The starting design is an antibody Fv modelled against an ArsR family transcriptional regulator from Candidatus Lokiarchaeota. Every structure and every effect on binding described here is computed, not measured.

Target: MHRTNMKLENLRLDLLKALSDETRLKLLEFLRHGNEICVCDIEKVFDKTQSTLSRHLKTLTQAGILESRRDGNKKLFKVKDTQIFKLLAVVDNLIKRNERFKKIVELQQKI

Starting design: VH: QVQLVESGGGVVQPGGSLRLSCAASGFTFSDYNMHWVRQVPGKGLEWVAIIWYDGSDKYYADSVQGRFTISRDNSKKTLFLRMNSLRAEDTAVYYCAKEGDGGNYFDYWGQGTLVTVSS VL: DIQMTQSPSTLSASVGDRVTITCRASQGILFGLAWYQQKPGKAPKLLIYKLIFLHSGVPSRFSGSGSGTEFTLTITSLQPEDFATYYCQQNLRLPTFGQGTKVEIK

Co-folded model of the target and the binder:
């Protein structure tokens, strides 16, 4: 039992770590709704180097959040399973239900 | 096919009230945030208000805060804008706008309803 | 409040021209940008969302580009149906629009 639980716990941790980055969360939102891109399309948009973006896309792909395919000389990325956005929606709802975070968001909007 | 049809526009005196409606069809209304956007004839676009898909949150432009109320009836697939204490600067065409998937843009608009506030 | 400023306010162009319209945000908006086309007496029509993606049915002669605070809509070969007013809109926060750019026939 401990070995099976450790494998799931490690996979859970890897998924959560893949989501715990500002750039990777922005990449997910960018790719939402079936959008498919190569690094060459987004380097300028994100103001990041190709190597930096490739590392982020690889991290998301290795965690099973994105999938990739080759199209000629390009590697194209898209969201593998839209259930990732349901997870993020639960996170957002927890934030909205928390009065401490609600006040912080409201103060930032007034500024 | 997505359709948004606004109604309830007309001529009203300053200080008056008016209620706009927007009938929605061709999509699952309760899945999407809805907006009002207005345009003074011959001028640019001004965002007015948003209501969340479930009616839980509402936000307004500073120019209408405290005077306008956005609401929705998901069972009737209808969006509303109640406008109180109307001013001359509220004269505009009012558009009902559907938020696109992902919540960042307006993918469908109605044809608008004209509100004229004349002194 | 994120202010959007378009330039130019008006431009004159001929069919076949390459047209560029610039939109500047008062702060960084990443990919939180959309472009709309509006013809007289009609509602706005979505052209581009998330800075670079074409909305369904929009011709490939339209493209969006930019980063940070400066963004551009490009029409690579202007067609008769492209004479209209164009608006940018940020959606990082509560929506705000640019003042519009009218593209007129020369």
């Amino acid at each position: 039992m401990h070995r099976t639980n450790m494998k799931l716990e490690n996979l859970r941790l890897d998924l959560l770590k893949a989501l715990s980055d500002e750039t990777r969360l922005k990449l997910l939102e960018f790719l939402r709704h079936g959008n498919e891109i190569c690094v060459c399309d987004i380097e300028k948009v994100f103001d990041k180097t190709q190597s930096t973006l490739s590392r982020h896309l690889k991290t998301l792909t290795q965690a099973g959040i994105l999938e990739s395919r080759r199209d000629g000389n390009k590697k194209l990325f898209k969201v593998k399973d839209t259930q990732i956005f349901k997870l993020l929606a639960v996170v957002d709802n927890l934030i909205k239900r928390n009065e401490r975070f609600k006040k912080i968001v409201e103060l930032q909007q007034k500024i | 096919q997505v359709q948004l049809v606004e109604s309830g526009g007309g001529v009203v005196q300053p200080g008056g009230s008016l209620r706009l409606s927007c009938a929605a069809s061709g999509f699952t209304f309760s899945d999407y945030n809805m907006h009002w956007v207005r345009q003074v004839p011959g001028k640019g676009l001004e965002w007015v208000a948003i209501i969340w898909y479930d009616g839980s949150d509402k936000y307004y432009a500073d120019s209408v805060q405290g005077r306008f109320t956005i609401s929705r009836d998901n069972s009737k697939k209808t969006l509303f804008l109640r406008m109180n204490s109307l001013r001359a600067e509220d004269t505009a065409v009012y558009y009902c706008a559907k938020e696109g998937d992902g919540g960042n843009y307006f993918d469908y608009w109605g044809q608008g309803t004209l509100v004229t506030v004349s002194s | 409040d994120i202010q959007m400023t378009q330039s130019p306010s008006t431009l004159s162009a001929s069919v076949g021209d390459r047209v560029t319209i610039t939109c500047r945000a008062s702060q960084g908006i990443l990919f939180g940008l959309a472009w709309y086309q509006q013809k007289p007496g009609k509602a706005p029509k979505l052209l581009i969302y998330k800075l670079i993606f074409l909305h369904s049915g929009v011709p490939s002669r339209f493209s969006g580009s930019g980063s940070g605070t400066e963004f551009t809509l490009t029409i690579t070969s202007l067609q008769p149906e492209d004479f209209a007013t164009y608006y940018c809109q940020q959606n990082l926060r509560l929506p705000t629009f640019g003042q519009g750019t009218k593209v007129e026939i020369k």

Numbering runs sequentially along each chain. Binder residues are marked VH or VL, and unmarked residues belong to the target.

VL makes most of the initial contacts. VL Leu30 and VL Phe31 lie against Lys26 and Phe46, the latter binder residue also meeting Glu29 and Phe30. VL Lys50, Ile52 and Phe53 gather around Phe30, VL Leu51 touches Val45, and VL Tyr49 hydrogen-bonds to Asn35. The backbone of VH Asp101 and Gly102 holds His33.

## Mutant 1

Is tyrosine in place of VL Gly32 affinity-enhancing, affinity-reducing or neutral?

Prediction: Affinity-enhancing.

Glycine makes no lasting contact from this CDR-L1 position. Tyrosine rests against Glu29 and hydrogen-bonds to it and to Lys26, so a ring with a polar tip seems to suit this charged stretch of helix. VH Asn104 also gains a hydrogen bond to Glu29. This becomes the best design so far.

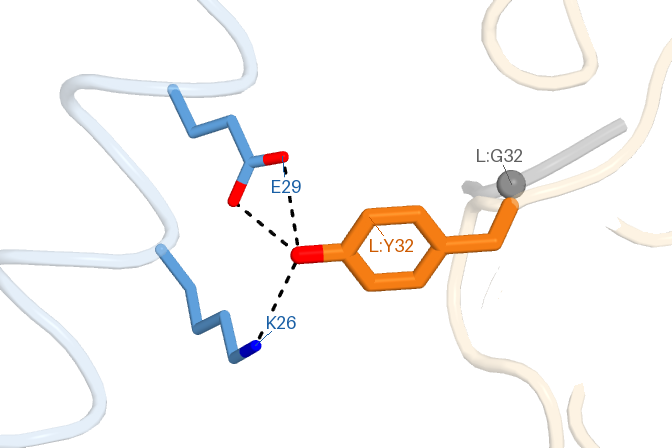
Tyrosine in place of VL Gly32 beside Lys26 and Glu29, with old side chains gray, new ones orange and target residues blue. These views use one predicted model apiece and draw its polar contacts as dashes; a bond that most other predictions lack is treated as absent in the text.

## Mutant 2

What is the binding verdict on serine in place of VH Asp57, alanine in place of VH Gly100 and aspartate in place of VL Leu30?

Prediction: Favorable, with stronger binding.

VL Asp30 gives up leucine's contact with Phe46 but forms a salt bridge with Lys26. VH position 57 trades a salt bridge with Lys96 for a hydrogen bond to Glu106, while VH Ala100 has no steady contact.

The pose shifts, bringing VH Trp52 and Tyr59 against the helix bearing Glu106. Hydrogen bonds from VH Gly102 to His33, and from VH Asn104 and VL Tyr32 to Glu29, are lost. No swap can be credited alone, and all three are kept.

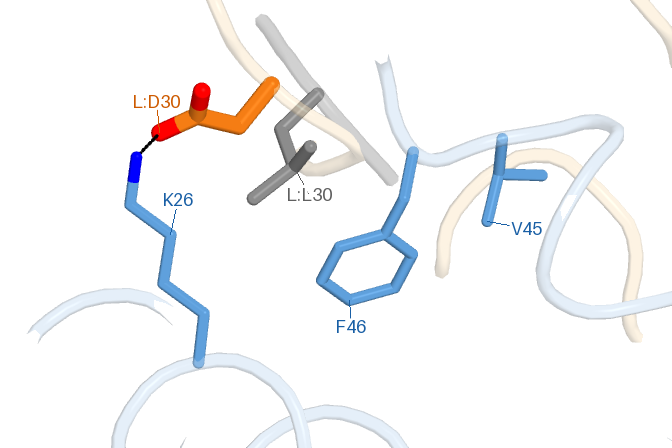
Aspartate in place of VL Leu30, with Lys26, Val45 and Phe46.

## Mutant 3

How do alanine in place of VH Gly102 and leucine in place of VL Phe31 affect the bound state?

Prediction: It is greatly destabilised.

The model finds no reliable placement for the binder. VL Phe31 had nestled among Lys26, Glu29, Phe30 and Phe46, where leucine may not match a flat aromatic ring. VH Gly102 only grazed the target, but its flexibility could matter to CDR-H3. Both swaps are dropped.

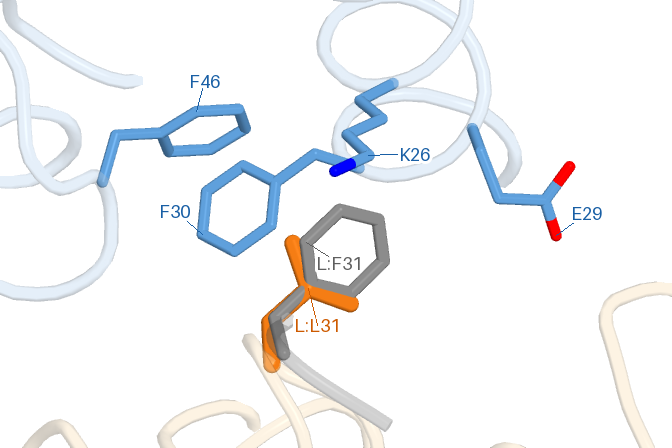
Leucine in place of VL Phe31, with Lys26, Glu29, Phe30 and Phe46.

## Mutant 4

Would you expect isoleucine in place of VH Gly103 to destabilise the complex?

Prediction: No, stability likely stays about the same.

Glycine only brushes Lys110, whereas isoleucine lies against both Gln109 and Lys110. Extra contact with these polar residues apparently adds little, and the swap is not kept.

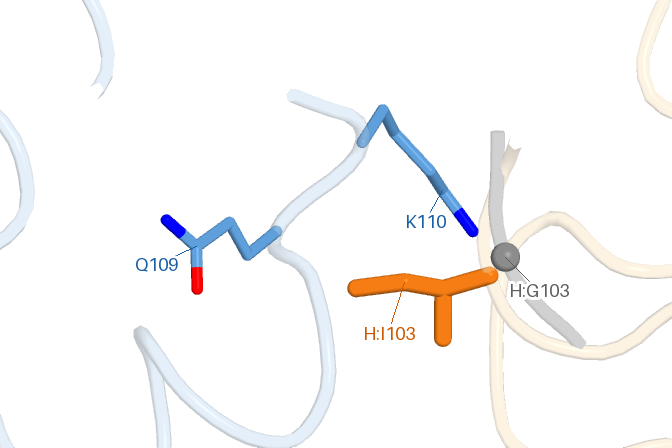
Isoleucine in place of VH Gly103, with Gln109 and Lys110.

## Mutant 5

With glutamate in place of VH Gly102, glutamine in place of VL Phe31 and serine in place of VL Arg93, how does binding compare with the best design so far?

Prediction: It is far worse.

No dependable pose emerges. Polar glutamine is plausibly a poor partner for Phe30 and Phe46, glutamate could crowd VH position 102, and serine shortens a side chain that lay against Gln108. The causes cannot be separated, and mutant 2 stands.

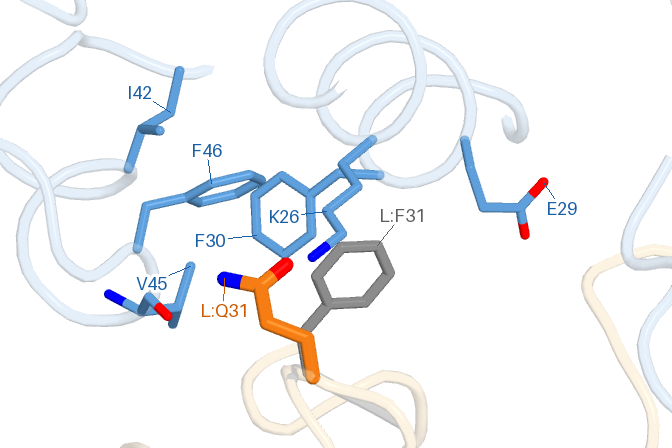
Glutamine in place of VL Phe31, overlaid on the earlier pose near Lys26, Phe30 and Phe46.

## Mutant 6

What happens to binding with valine in place of VL Arg93?

Prediction: It likely stays put.

Arginine in CDR-L3 rests on Gln108, while the shorter valine just skims Leu107, Gln108 and Lys110. Neither arginine's reach nor its charge seems essential. The swap is left out.

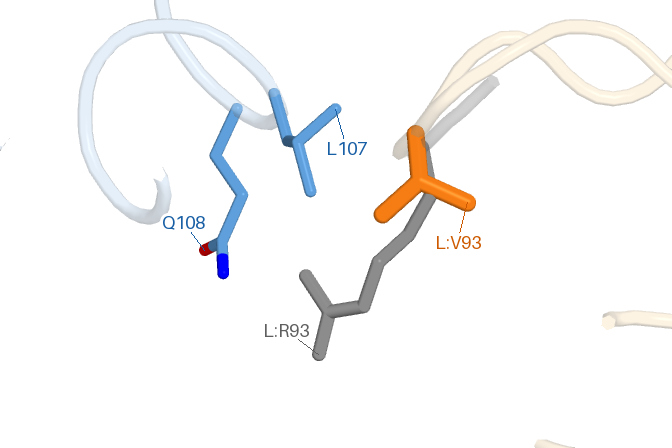
Valine in place of VL Arg93, with Leu107 and Gln108.

## Mutant 7

How would you classify methionine in place of VL Phe31 together with serine in place of VL Tyr32?

Prediction: Strongly affinity-reducing.

The binder's position becomes uncertain. Neighbouring CDR-L1 rings disappear together, one from Phe30 and Phe46, the other from Glu29 and Lys110. Flexible methionine and small serine probably cannot replace that surface, and neither is retained.

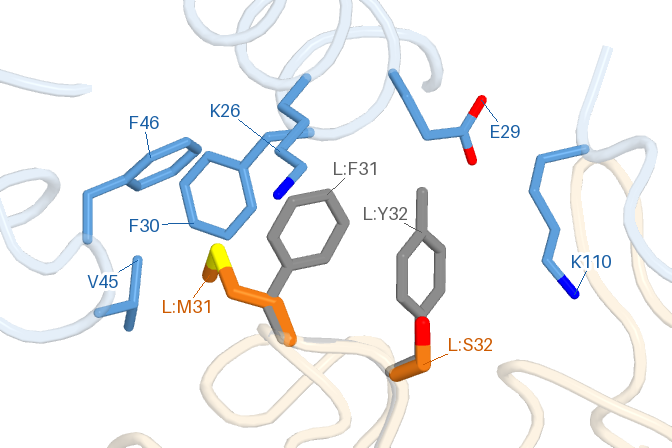
Methionine in place of VL Phe31 and serine in place of VL Tyr32, overlaid on the earlier pose near Glu29, Phe30, Phe46 and Lys110.

## Mutant 8

What is the verdict on phenylalanine in place of both VH Gly103 and VH Asn104, plus tyrosine in place of VL Phe53?

Prediction: Unfavorable, with much weaker binding.

The model cannot settle on a pose. The original VH residues made only glancing contact around Lys110, and paired rings might overcrowd their loop. VL Phe53 lay against Phe30, Asn35 and Ile37, where an added hydroxyl may fit poorly. All three swaps are discarded.

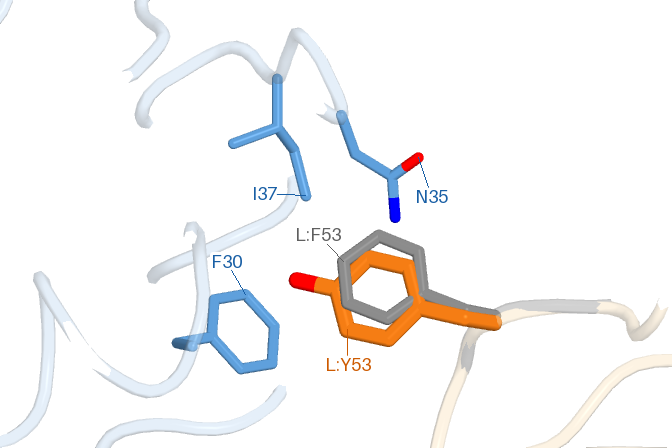
Tyrosine in place of VL Phe53, overlaid on the earlier pose with Phe30, Asn35 and Ile37.

## Mutant 9

How does tyrosine in place of both VL Phe31 and VL Phe53 affect the bound state?

Prediction: It is severely destabilised.

Each ring gains only a hydroxyl, yet no trustworthy pose remains. Both phenylalanines sat against Phe30, so at least one of these sites may lack room or a partner for a polar tip. Mutant 2 remains the best design so far.

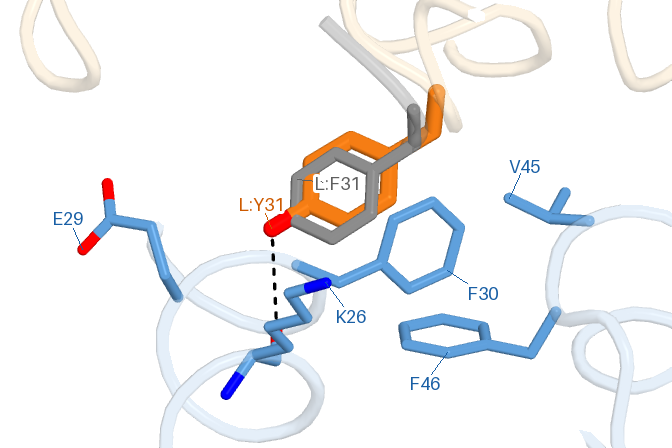
Tyrosine in place of VL Phe31, with Lys26, Glu29, Phe30 and Phe46.

## Mutant 10

Would alanine in place of VH Gly103, serine in place of VH Asn104, asparagine in place of VL Ile52 and phenylalanine in place of VL Leu92 destabilise the complex?

Prediction: Yes, likely by a large margin.

The binding arrangement is unresolved. VL Ile52 had covered Phe30 and Val45, a greasy surface ill suited to asparagine. That is only one possible cause, since VL Leu92 made a backbone hydrogen bond to Lys110 and the VH residues lightly touched that same lysine. Nothing is carried forward.

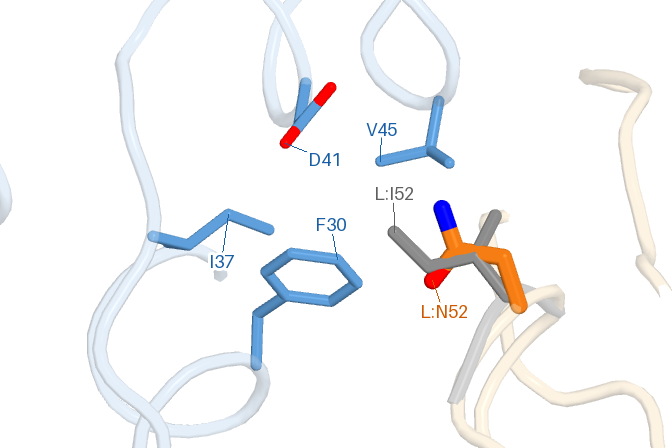
Asparagine in place of VL Ile52, overlaid on the earlier pose near Phe30, Ile37 and Val45.

## Mutant 11

With arginine in place of VL Tyr32 and tyrosine in place of VL Asn91, how does the mutant compare with the best design so far?

Prediction: It binds comparably.

Arginine only grazes Glu29, Lys110 and Ile111, loosening tyrosine's contacts, and VL position 91 loses its backbone hydrogen bond to Lys110. A new salt bridge from VH Glu99 to Lys110 may compensate. VL Lys50 meanwhile trades its bond to His33 for bonds to the backbone of Phe30 and Arg32. Neither swap is adopted.

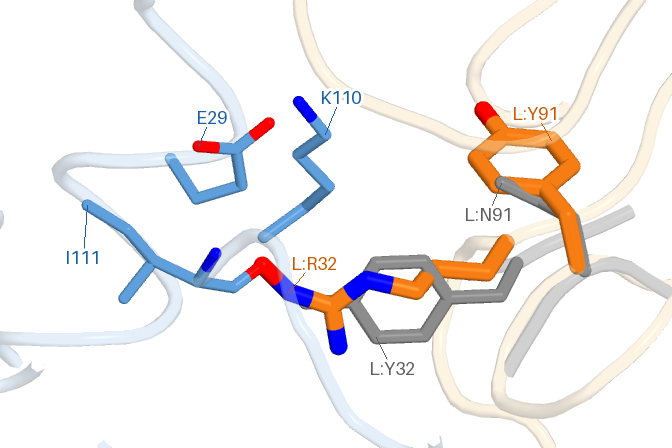
Arginine in place of VL Tyr32 and tyrosine in place of VL Asn91, with Glu29, Lys110 and Ile111.

## Mutant 12

What happens to binding with glutamine in place of VH Glu99 and glutamate in place of VH Tyr105?

Prediction: It likely holds level.

Before and after, VH position 99 has no steady contact and VH position 105 only brushes His33. VH Gly102 regains its backbone bond to His33, perhaps offsetting lost contacts from VL Tyr32 to Glu29 and VL Arg93 to Gln108. Mutant 2 stays.

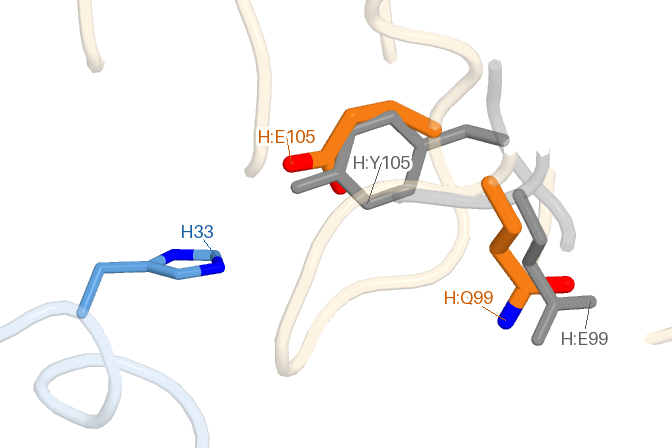
Glutamine in place of VH Glu99 and glutamate in place of VH Tyr105, with His33.

## Mutant 13

How would you classify histidine in place of VH Asn33, glutamine in place of VH Glu99, valine in place of VL Leu51 and tyrosine in place of VL Arg93?

Prediction: Affinity-enhancing.

VH His33 reaches Ile111, where asparagine had no lasting contact. VL Val51 keeps the contact with Val45, now joined by VL Ser67, and VL Tyr93 takes over against Gln108. VH Gln99 still makes no steady contact, and VL Lys50 loses its bond to the target's His33. Added nonpolar contact may explain the gain, though no swap is isolated. All four enter the best design so far.

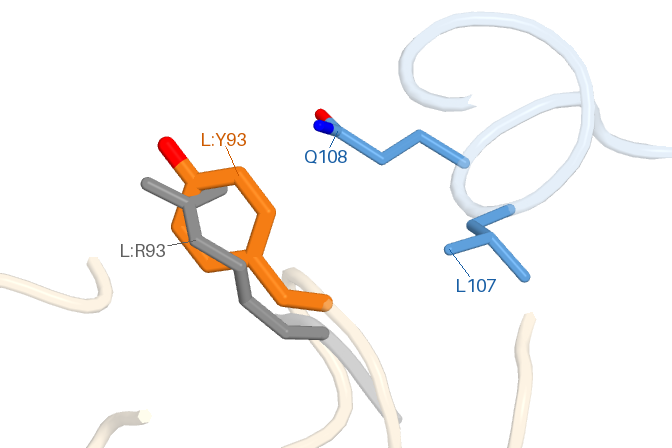
Tyrosine in place of VL Arg93, with Leu107 and Gln108.

## Mutant 14

What is the binding verdict on phenylalanine in place of VH Asp101?

Prediction: Indifferent, with no real change.

The hydrogen bond to the target's His33 comes from the backbone and survives the swap. The new ring also leans on that histidine, to little apparent benefit, and is not kept.

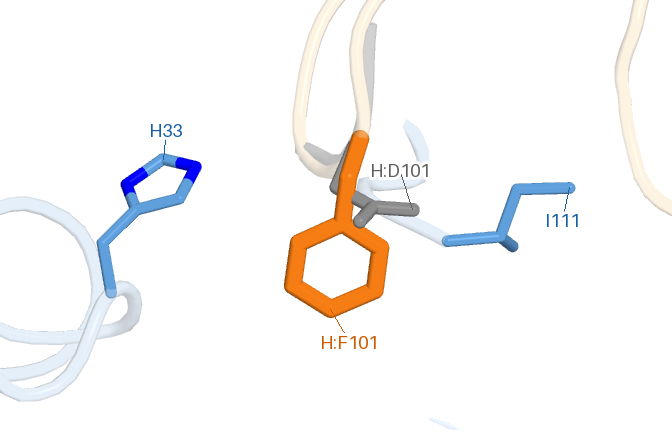
Phenylalanine in place of VH Asp101, with the target's His33 and Ile111.

## Mutant 15

How do lysine in place of VH Asp101 and isoleucine in place of VH Gly103 affect the bound state?

Prediction: It is stabilised.

VH Lys101 preserves the backbone bond to the target's His33, and VH Ile103 now rests on that histidine, where glycine had only skimmed Lys110. VL Lys50 gains hydrogen bonds to His33 and Asn35 while losing one to the Glu29 backbone. The same isoleucine was neutral in mutant 4, so the gain may depend on the lysine or on the swaps of mutant 13. Both swaps are kept.

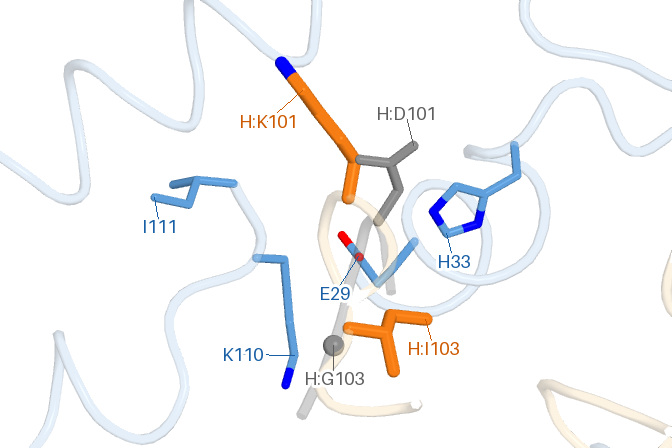
Lysine in place of VH Asp101 and isoleucine in place of VH Gly103, with the target's Glu29, His33, Lys110 and Ile111.

## What the target wants

Mutant 15 is the best overall, combining the swaps of mutants 1, 2, 13 and 15. Its interface is confidently modelled, and it is predicted to bind far better than the starting design.

Final design: VH: QVQLVESGGGVVQPGGSLRLSCAASGFTFSDYHMHWVRQVPGKGLEWVAIIWYDGSSKYYADSVQGRFTISRDNSKKTLFLRMNSLRAEDTAVYYCAKQAKGINYFDYWGQGTLVTVSS VL: DIQMTQSPSTLSASVGDRVTITCRASQGIDFYLAWYQQKPGKAPKLLIYKVIFLHSGVPSRFSGSGSGTEFTLTITSLQPEDFATYYCQQNLYLPTFGQGTKVEIK

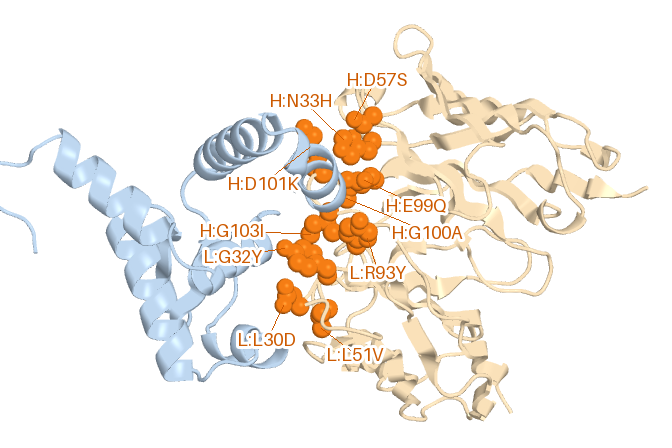
The whole final complex, with the target pale blue, the binder pale orange and side chains that differ from the start as orange spheres.

The predictions favor a nonpolar core over Phe30, Ile37, Val45 and Phe46, built from phenylalanines at VL 31 and 53 and aliphatic side chains at VL 51 and 52. At its edge, they favor VL Asp30 opposite Lys26, VL Tyr32 against Glu29, and VL Tyr49 and Lys50 as hydrogen-bond partners for Asn35. The backbone at VH 101 and the side chain of VH Ile103 hold the target's His33.

The target's C-terminal end offers a second surface, met by VH Ser57 and Tyr59 hydrogen-bonding to Glu106 and by VH His33 and Tyr53 against Ile111. VL 93 and VH 101 tolerate varied side chains.

The predictions argue against replacing VL Phe31, Ile52 or Phe53, or VH Gly102. Every mutant that altered one of them lost a reliable pose, although each also carried other swaps.